# Designing a nanobody against Arabidopsis At3g17800

The target is the chloroplastic UV-B-induced protein At3g17800 from Arabidopsis thaliana.

Target sequence: ASSASNDASSGSSPKPIAPLQLQSPAGQFLSQILVSHPHLVPAAVEQQLEQLQTDRDSQGQNKDSASVPGTDIVLYRRIAELKENERRRTLEEILYALVVQKFMEANVSLVPSVSPSSDPSGRVDTWPTKVEKLERLHSPEMYEMIHNHLALILGSRMGDLNSVAQISKLRVGQVYAASVMYGYFLKRVDQRFQLEKTMKILPGGSDESKTSVEQAEGTATYQAAVSSHPEVGAFAGGVSAKGFGSEIKPSRLRSYVMSFDAETLQRYATIRSREAVGIIEKHTEALFGKPEIVITPEGTVDSSKDEQIKISFGGMKRLVLEAVTFGSFLWDVESHVDARYHFVLN

Starting nanobody, numbered sequentially along the chain: EVQLVESGGGLVKPGGSLRLSCAASGFTFSSYAAAWFRQAPGKEREFVSGISSGGSTTYADSVKGRFTISRDNAKNSLYLQMNSLRAEDTAVYYCAAYKLGYWSRYDYWGQGTLVTVSS

Co-folded model of the target and the binder:
């Protein structure tokens, strides 16, 4: 009988390596490999993608239910829907497993949940506040944009990370989700920027960052990204673009984005696949819980029972950096998977 | 495309009953809160009853005890059982759906169905 490390495990029970529990057969298999032999996850994913391709090829040859007289077309449609839903879930979980594996390679533990712990302070942020590993995962140009994102969220408290705030859990979840989407956008833009920089075809002046004009334009670029995700503006009190520019530093990536026409910017601000959107939703709900809406006796829509959490600004910074990194990895993983098993429709 | 289509309205005598239905399509109804509103001629639209995605119900004081809201997520449907109807219940009844998510909220409304309570 083992005395078994009671003191080591009681305050931080060994929970899943990520908030979202995978439910598909492929996802459960990949979860086991993530725990035991994470370096094998990419090979296991290749096997799963080959199976999906084989299934799709077989499906295409056996599909024509319209040619079977007397067949219940409602039944065939339901079967096709079930297979499509299963494929979608499998792809979502493959994407998630690969993102989790990238965090493991970086030696960064994902926050498993945002809930009160046995911590005497009552704070939810029991995770380490050292963020150097997360900061180093991004190109210098991308990090310039991430820094400005943090400045808009945290404001003057960028220098006071030990302060604690009592904030709506819903609001923090909204900032997290918006930060995931922003990281996806930034990685997509950064990859294009780095390619054009290497090929020496950058638009003139994009490689240089100077002057208040670039600072003002950087704010406009951030505002365009925030317009896709208004929750970020709501968290900051809606004033982030208005008169807050003193914390916004010049950025080469910002200058580059300002060269995009509106159509290109909108395309880059959009998550490409339904599966990636689905994983962002499921991951965020697993981390913060499913949001509840309450309809009041007056008929107004309220955003839940005002659940509040205590979180330090350092903890908040760590959470936002994780979110941006998650989005960045998701872009890479989605692109990688789509190259091997085409699923992105536009 | 998103649609909410109400049905079941009609003419009924005071004290009678009607059951309204709302069929939802084009979105995952089970993840939405839903509600009934009504609008009598010359008056503002008013809340009647609501039901959360988890099934918790809320009623305006004027209908409490007489109306019952329910949902059937398998059929993507919302219902309002109206008993002990009164002349002041005469209105066009609207179905609505609401979602609060981490990045967006969607509000959808039906076209309405007329309920007339008259002797």
């Amino acid at each position: 009988a083992s005395s078994a490390s009671n003191d080591a495990s009681s305050g931080s029970s060994p929970k899943p390596i990520a908030p979202l529990q995978l439910q598909s057969p492929a996802g459960q298999f990949l979860s086991q490999i993530l725990v035991s032999h994470p370096h094998l996850v990419p090979a296991a994913v290749e096997q799963q993608l080959e199976q999906l391709q084989t299934d799709r090829d077989s499906q295409g040859q056996n599909k024509d239910s319209a040619s079977v007289p007397g067949t219940d077309i409602v039944l065939y449609r339901r079967i096709a829907e079930l297979k499509e839903n299963e494929r979608r879930r499998t792809l979502e979980e493959i994407l998630y497993a690969l993102v989790v594996q990238k965090f493991m390679e970086a030696n960064v533990s994902l926050v498993p949940s945002v809930s009160p712990s046995s911590d005497p302070s009552g704070r939810v942020d029991t995770w380490p506040t050292k963020v150097e590993k997360l900061e180093r995962l991004h190109s210098p140009e991308m990090y310039e944009m991430i820094h400005n994102h943090l400045a808009l969220i945290l404001g003057s408290r960028m220098g006071d990370l030990n302060s604690v705030a009592q904030i709506s859990k819903l609001r923090v979840g909204q900032v997290y989700a918006a930060s995931v989407m922003y990281g996806y956008f930034l990685k997509r833009v950064d990859q294009r920027f780095q390619l054009e920089k290497t090929m020496k075809i950058l638009p003139g002046g994009s490689d240089e960052s100077k002057t208040s004009v670039e600072q003002a334009e950087g704010t406009a670029t951030y505002q365009a990204a925030v317009s896709s995700h208004p929750e970020v503006g709501a968290f900051a009190g809606g004033v982030s673009a208005k008169g807050f520019g003193s914390e916004i530093k010049p950025s080469r990536l910002r200058s580059y984005v300002m060269s995009f026409d509106a159509e290109t910017l909108q395309r880059y601000a959009t998550i490409r696949s339904r599966e990636a959107v689905g994983i962002i939703e499921k991951h965020t709900e697993a981390l913060f819980g499913k949001p509840e809406i309450v309809i009041t006796p007056e008929g107004t829509v309220d955003s839940s029972k005002d659940e509040q959490i205590k979180i330090s600004f350092g903890g908040m910074k760590r959470l936002v950096l994780e979110a941006v990194t998650f989005g960045s990895f998701l872009w890479d993983v989605e692109s990688h998977v789509d190259a091997r098993y085409h699923f992105v429709l536009n | 495309e998103v649609q909410l289509v109400e049905s079941g309205g009609g003419l009924v005598k005071p004290g009678g009953s009607l059951r309204l239905s709302c069929a939802a399509s084009g979105f995952t109804f089970s993840s939405y809160a839903a509600a009934w509103f009504r609008q009598a001629p010359g008056k503002e639209r008013e809340f009647v009853s609501g039901i959360s995605s988890g099934g918790s119900t809320t009623y305006a004081d004027s209908v409490k005890g007489r109306f019952t809201i329910s949902r059937d997520n398998a059929k993507n449907s919302l219902y309002l059982q109206m008993n002990s109807l009164r002349a002041e219940d005469t209105a066009v009844y609207y179905c609505a759906a609401y979602k609060l998510g981490y990045w967006s909220r969607y509000d959808y409304w039906g076209q309405g169905t007329l309920v007339t309570v008259s002797s």

Every structure and outcome here is a computed prediction, with no laboratory measurement behind it.

## CDR3 and the target helices

Candidate 1 makes the binder mutations p.Gly50Leu + p.Ser52Met + p.Leu100Arg + p.Tyr102Ile. Originally, Gly50 grazes target Ile295, Ser52 grazes target Ile293, and Leu100 rests against that same Ile293. Tyr102 nestles among target Leu170, Gly173, Gln174, Thr284, Glu285, Phe288 and Pro291, and hydrogen-bonds to the backbone of target Gly289.

Predicted affinity falls, so the starting design remains the reference, the best so far, from which each candidate is made. The binder cannot be placed reliably. Losing the tyrosine ring or putting a charge beside an isoleucine could be responsible.

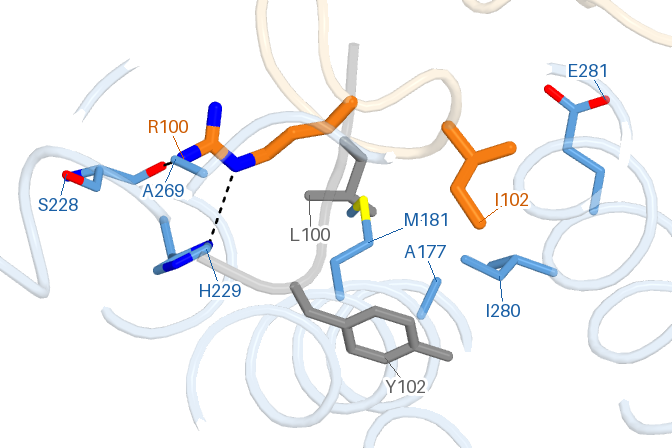
Mutations p.Tyr102Ile + p.Leu100Arg, with the old binder overlaid on the new pose: old side chains gray, new ones orange, and target residues, including Met181 and Glu281, blue. Dashes in these pictures mark polar contacts in a single prediction; the text follows the consensus of the predictions, so the two can differ.

Candidate 2 carries p.Thr28Asp + p.Ser31Asp + p.Trp103Leu + p.Arg105Thr + p.Tyr108His. Of the old residues, only Trp103 in CDR3 makes steady contact, lying against target Met181, Val277, Ile280 and Glu281.

Predicted affinity rises sharply, and this becomes the reference. Leu103 trades target Val277 for Ala177 and makes a backbone hydrogen bond to target Glu281. Asp31 in CDR1 forms a salt bridge with target Lys290, as does binder Lys99 with target Glu285. A snugger hydrophobic fit and paired charges may both help, though neither is tested alone.

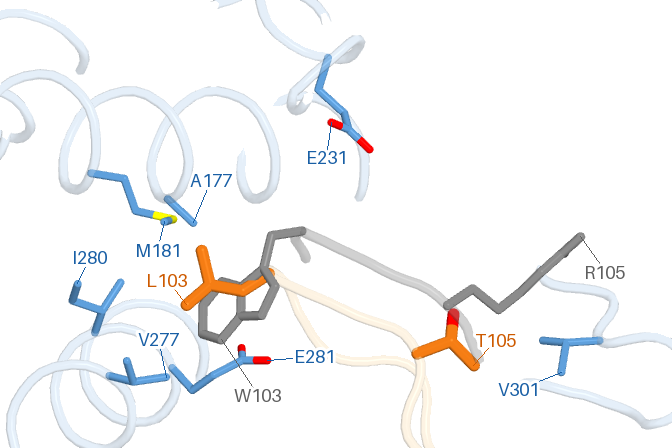
Mutations p.Trp103Leu + p.Arg105Thr, with target Ala177, Met181, Val277, Ile280 and Glu281.

Candidate 3 introduces p.Tyr102Asn + p.Ser104Asn. In the reference, Tyr102 spans two target helices, while Ser104 only brushes target Glu281.

The pair is computed to be unfavorable and is dropped. Asn104 hydrogen-bonds to target Glu281 and Asn102 to target Thr284, but most of the ring's packing disappears. New polar bonds apparently cannot replace a broad aromatic surface.

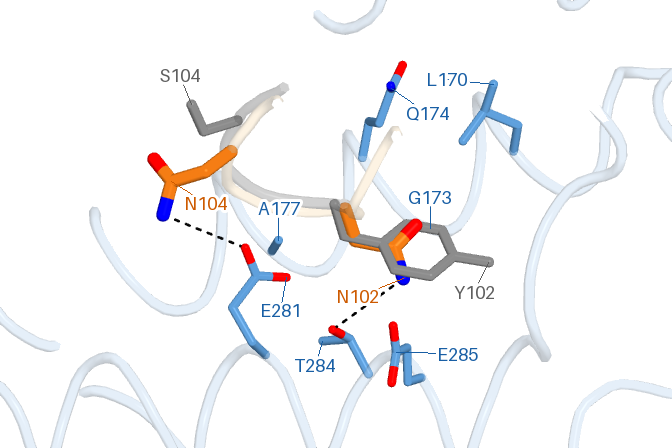
Mutations p.Tyr102Asn + p.Ser104Asn, with target Gly173, Glu281 and Thr284.

Candidate 4 tries p.Ala34Val + p.Ser56Trp + p.Tyr102His. Ala34 lightly touches target Ile295, Ser56 has no steady partner, and Tyr102 fills its site between the helices.

The set is predicted to be deleterious, and the reference stands. Trp56 reaches target Lys305, but His102 loses target Leu170, Glu285 and Phe288, along with the bond to Gly289. Histidine is probably too short to substitute for tyrosine.

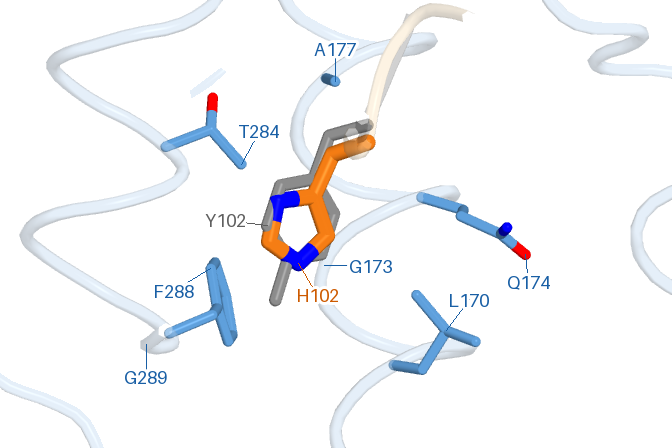
Mutation p.Tyr102His, with target Leu170, Gln174, Phe288 and Gly289.

## The helices and the neighboring strands

Candidate 5 combines p.Asp28Thr + p.Ala35Arg + p.Leu103Met. Asp28 makes no lasting contact, Ala35 touches target Ile295, and Leu103 occupies the patch around target Met181.

The combination is computed to be favorable and is carried forward. Arg35 keeps the contact with target Ile295 and hydrogen-bonds to the backbone of target Gly299, while Met103 exchanges target Ala177 for Val277. Arginine's long stem and polar tip plausibly suit these strands.

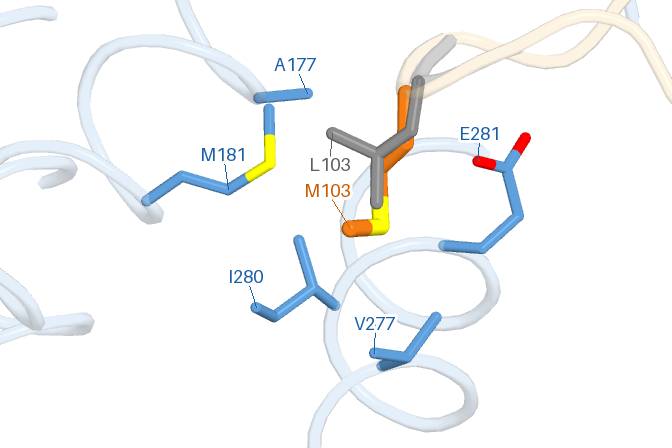
Mutation p.Leu103Met, with target Ala177, Met181, Val277 and Ile280.

Candidate 6 makes p.Ser52Leu + p.Lys99Tyr + p.Gly101Tyr + p.Met103Leu. Ser52 skims target Ile295, Lys99 pairs with target Glu285, Gly101 grazes target Glu281, and Met103 covers the hydrophobic patch.

Predicted affinity falls steeply, and the set is discarded. Tyr101 reaches target Pro291 and Ile293, but the binder shifts, and the salt bridges to target Glu285 and Lys290 both vanish. Added bulk and the lost positive charge are likely causes.

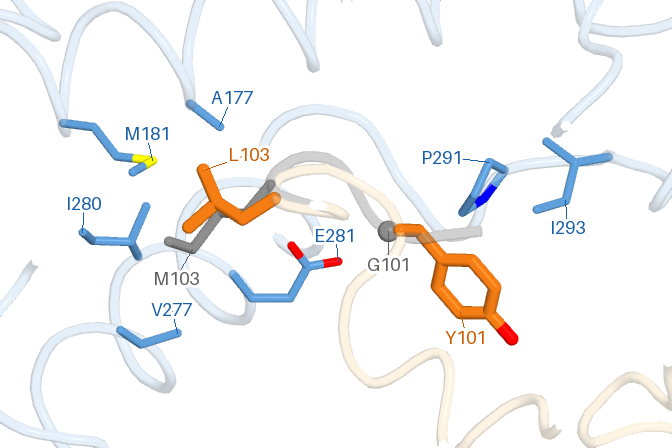
Mutations p.Met103Leu + p.Gly101Tyr, with target Met181, Glu281, Pro291 and Ile293.

Candidate 7 carries p.Gly26Ala + p.Lys99Arg + p.Gly101Lys + p.Tyr102Asp + p.Tyr106Arg. Gly26 has no steady partner, Gly101 and Tyr106 brush target Glu281, Lys99 holds its salt bridge, and Tyr102 sits between the helices.

This is predicted to be strongly deleterious, leaving the reference unchanged. No dependable binding arrangement emerges. Replacing the enclosed ring with a small, charged aspartate is a plausible cause, although the other mutations may contribute.

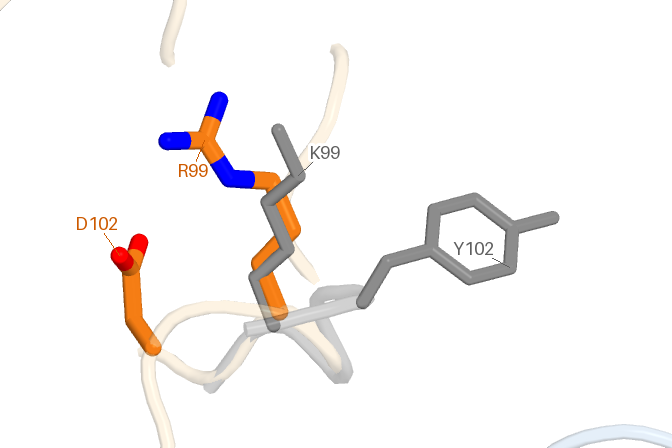
Mutations p.Tyr102Asp + p.Lys99Arg, with the old binder overlaid on the new pose.

Candidate 8 introduces p.Ser52Thr + p.Ala97Thr + p.Lys99Arg + p.Met103Leu + p.Thr105Tyr. Beforehand, Ser52 skims target Ile295, Lys99 pairs with target Glu285, and Met103 lies against target Met181. Ala97 and Thr105 lack steady contacts.

The set is predicted to be beneficial and becomes the reference. Thr52 settles against target Ile295, perhaps through its extra methyl group. Arg99 preserves the salt bridge, and Leu103 regains target Ala177. Both also appear in rejected candidates, a reminder that a group's outcome says little about each member.

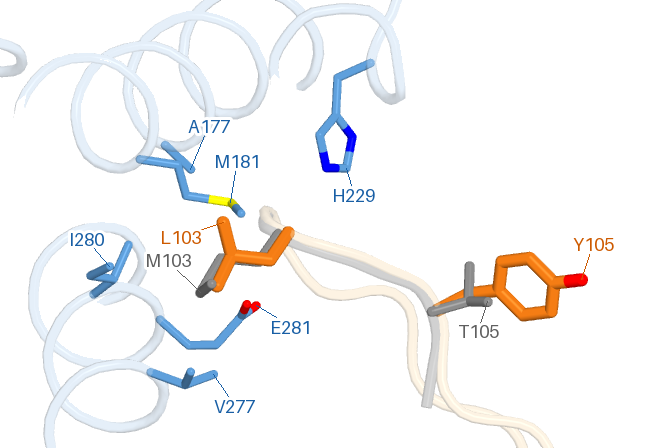
Mutations p.Met103Leu + p.Thr105Tyr, with target Ala177, Met181, His229 and Ile280.

## CDR2 and the target loop around Lys290

Candidate 9 makes p.Ser53Tyr + p.Tyr105Thr, replacing two residues without steady target contacts.

Predicted affinity rises, and both mutations are kept. Tyr53 lies against target Lys290 and Ile293 and hydrogen-bonds to the backbone of target Pro291. Thr105 finds no partner, though binder Tyr106 now hydrogen-bonds to target Glu281. Covering the loop with a ring probably helps, but position 105 could act indirectly.

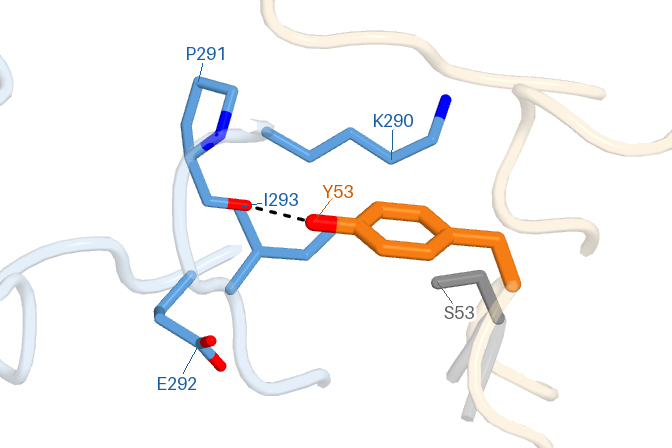
Mutation p.Ser53Tyr, with target Lys290, Pro291, Glu292 and Ile293.

Candidate 10 tries p.Tyr53Ser + p.Ser104Met. Tyr53 covers the target loop, and Ser104 makes a backbone hydrogen bond to target Glu281.

The pair is computed to be slightly unfavorable and is not kept. Ser53 lets go of the loop and Met104 only grazes target Glu281. Either loss could explain the small cost.

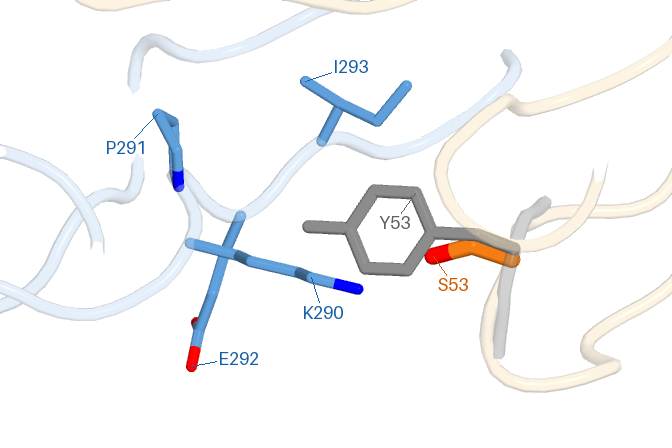
Mutation p.Tyr53Ser beside target Lys290 through Ile293.

Candidate 11 combines p.Tyr53Ser + p.Ser56Tyr + p.Gly101Ser. Tyr53 holds the loop, Ser56 has no steady partner, and Gly101 brushes target Glu281.

Predicted affinity falls a little, so the reference stays. Neither Ser53 nor Tyr56 engages the target. Ser101 hydrogen-bonds to target Glu281, but binder Tyr102 and Leu103 lose their backbone bonds to it, which may cancel that gain.

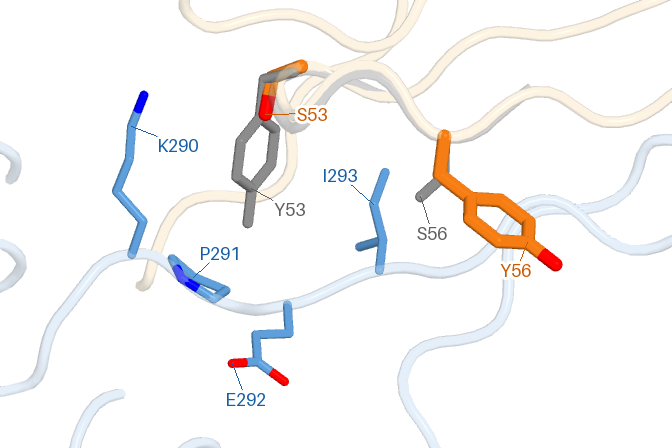
Mutations p.Tyr53Ser + p.Ser56Tyr, with target Lys290 through Ile293.

Candidate 12 carries p.Tyr53Asn + p.Gly54Ser + p.Gly101Thr. Again Tyr53 starts on the loop and Gly101 near target Glu281, while Gly54 makes no lasting contact.

The change is predicted to be neutral and is not adopted. Asn53 scarcely reaches target Lys290. Thr101 rests against target Glu281 and hydrogen-bonds to it, while the same two backbone bonds disappear. Gains and losses seem to balance.

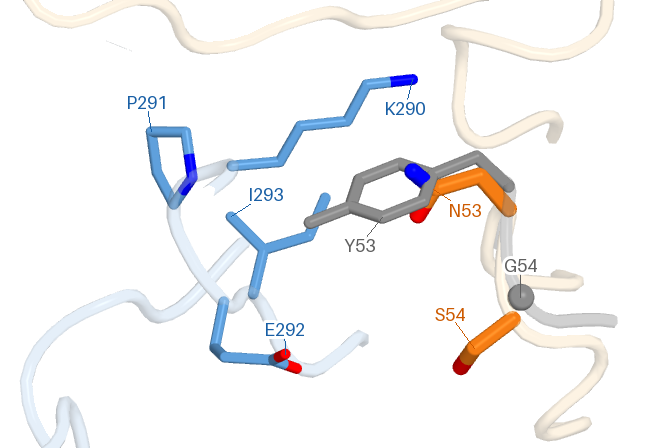
Mutations p.Tyr53Asn + p.Gly54Ser, with target Lys290 through Ile293.

Candidate 13 makes just p.Tyr53Ser + p.Gly101Thr, replacing the ring on the loop and the glycine beside target Glu281.

Predicted affinity is essentially unchanged, and the reference holds. Ser53 has no steady contact, and Thr101 repeats its exchange of bonds. Threonine may offset the missing ring, although the contacts do not explain why the similar candidate 11 fares slightly worse.

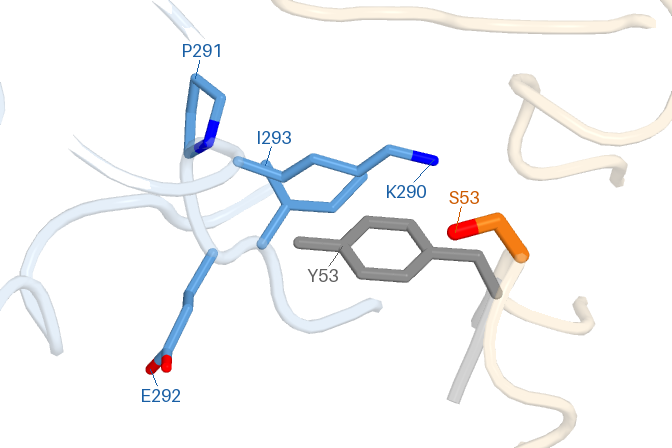
Mutation p.Tyr53Ser, with target Lys290, Pro291, Glu292 and Ile293.

Candidate 14 introduces p.Tyr53Ser + p.Thr97Ala + p.Thr105Val. Of these residues, only Tyr53 steadily touches the target, at the loop.

The set is predicted to be mildly deleterious and is dropped. Ser53 merely brushes target Lys290, and Ala97 and Val105 gain no partners, suggesting a modest contribution from the tyrosine.

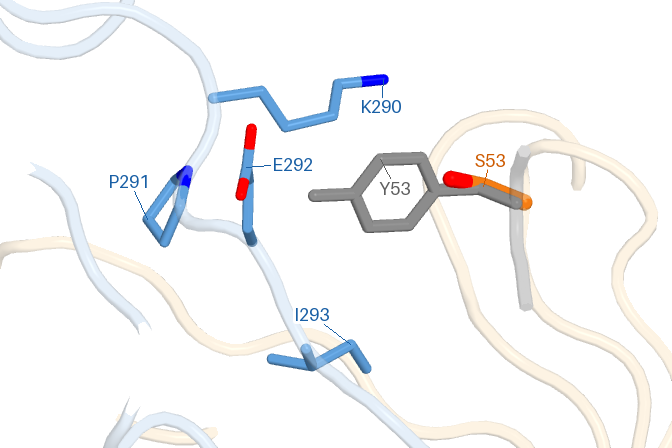
Mutation p.Tyr53Ser next to the target loop from Lys290 to Ile293.

## The whole interface

Candidate 9 is the best design overall, with a confidently modelled interface and a predicted affinity far above that of the start.

Final sequence: EVQLVESGGGLVKPGGSLRLSCAASGFTFSDYAARWFRQAPGKEREFVSGITYGGSTTYADSVKGRFTISRDNAKNSLYLQMNSLRAEDTAVYYCATYRLGYLSTYDHWGQGTLVTVSS

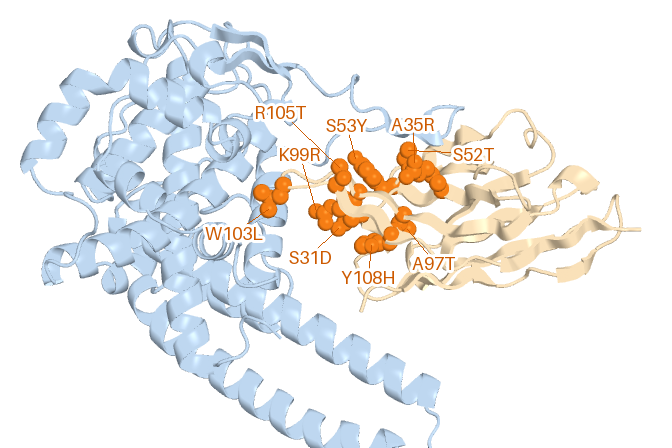
The final complex, with the target pale blue, the binder pale orange and side chains that differ from the start as orange spheres.

At the target helices, the predictions favor tyrosine at binder position 102 and a medium-sized hydrophobic residue, leucine or methionine, at 103. Binder residues 102 to 104 make backbone hydrogen bonds to target Glu281, which binder Tyr106 also engages. The favored designs pair charges too: aspartate at 31 for target Lys290, and lysine or arginine at 99 for target Glu285.

Along the target's loop and strands, they surround Ile295 with binder Arg35, Phe47, Thr52 and Thr58. Binder Tyr53 and Leu100 cover target Ile293, and binder Tyr98 meets target Val301.

The predictions disfavor replacing Tyr102, removing the positive charge at 99, or placing a charge at 100 or a large side chain at 101, where glycine and threonine are both tolerated. Because every candidate changes several residues, these preferences remain inferences.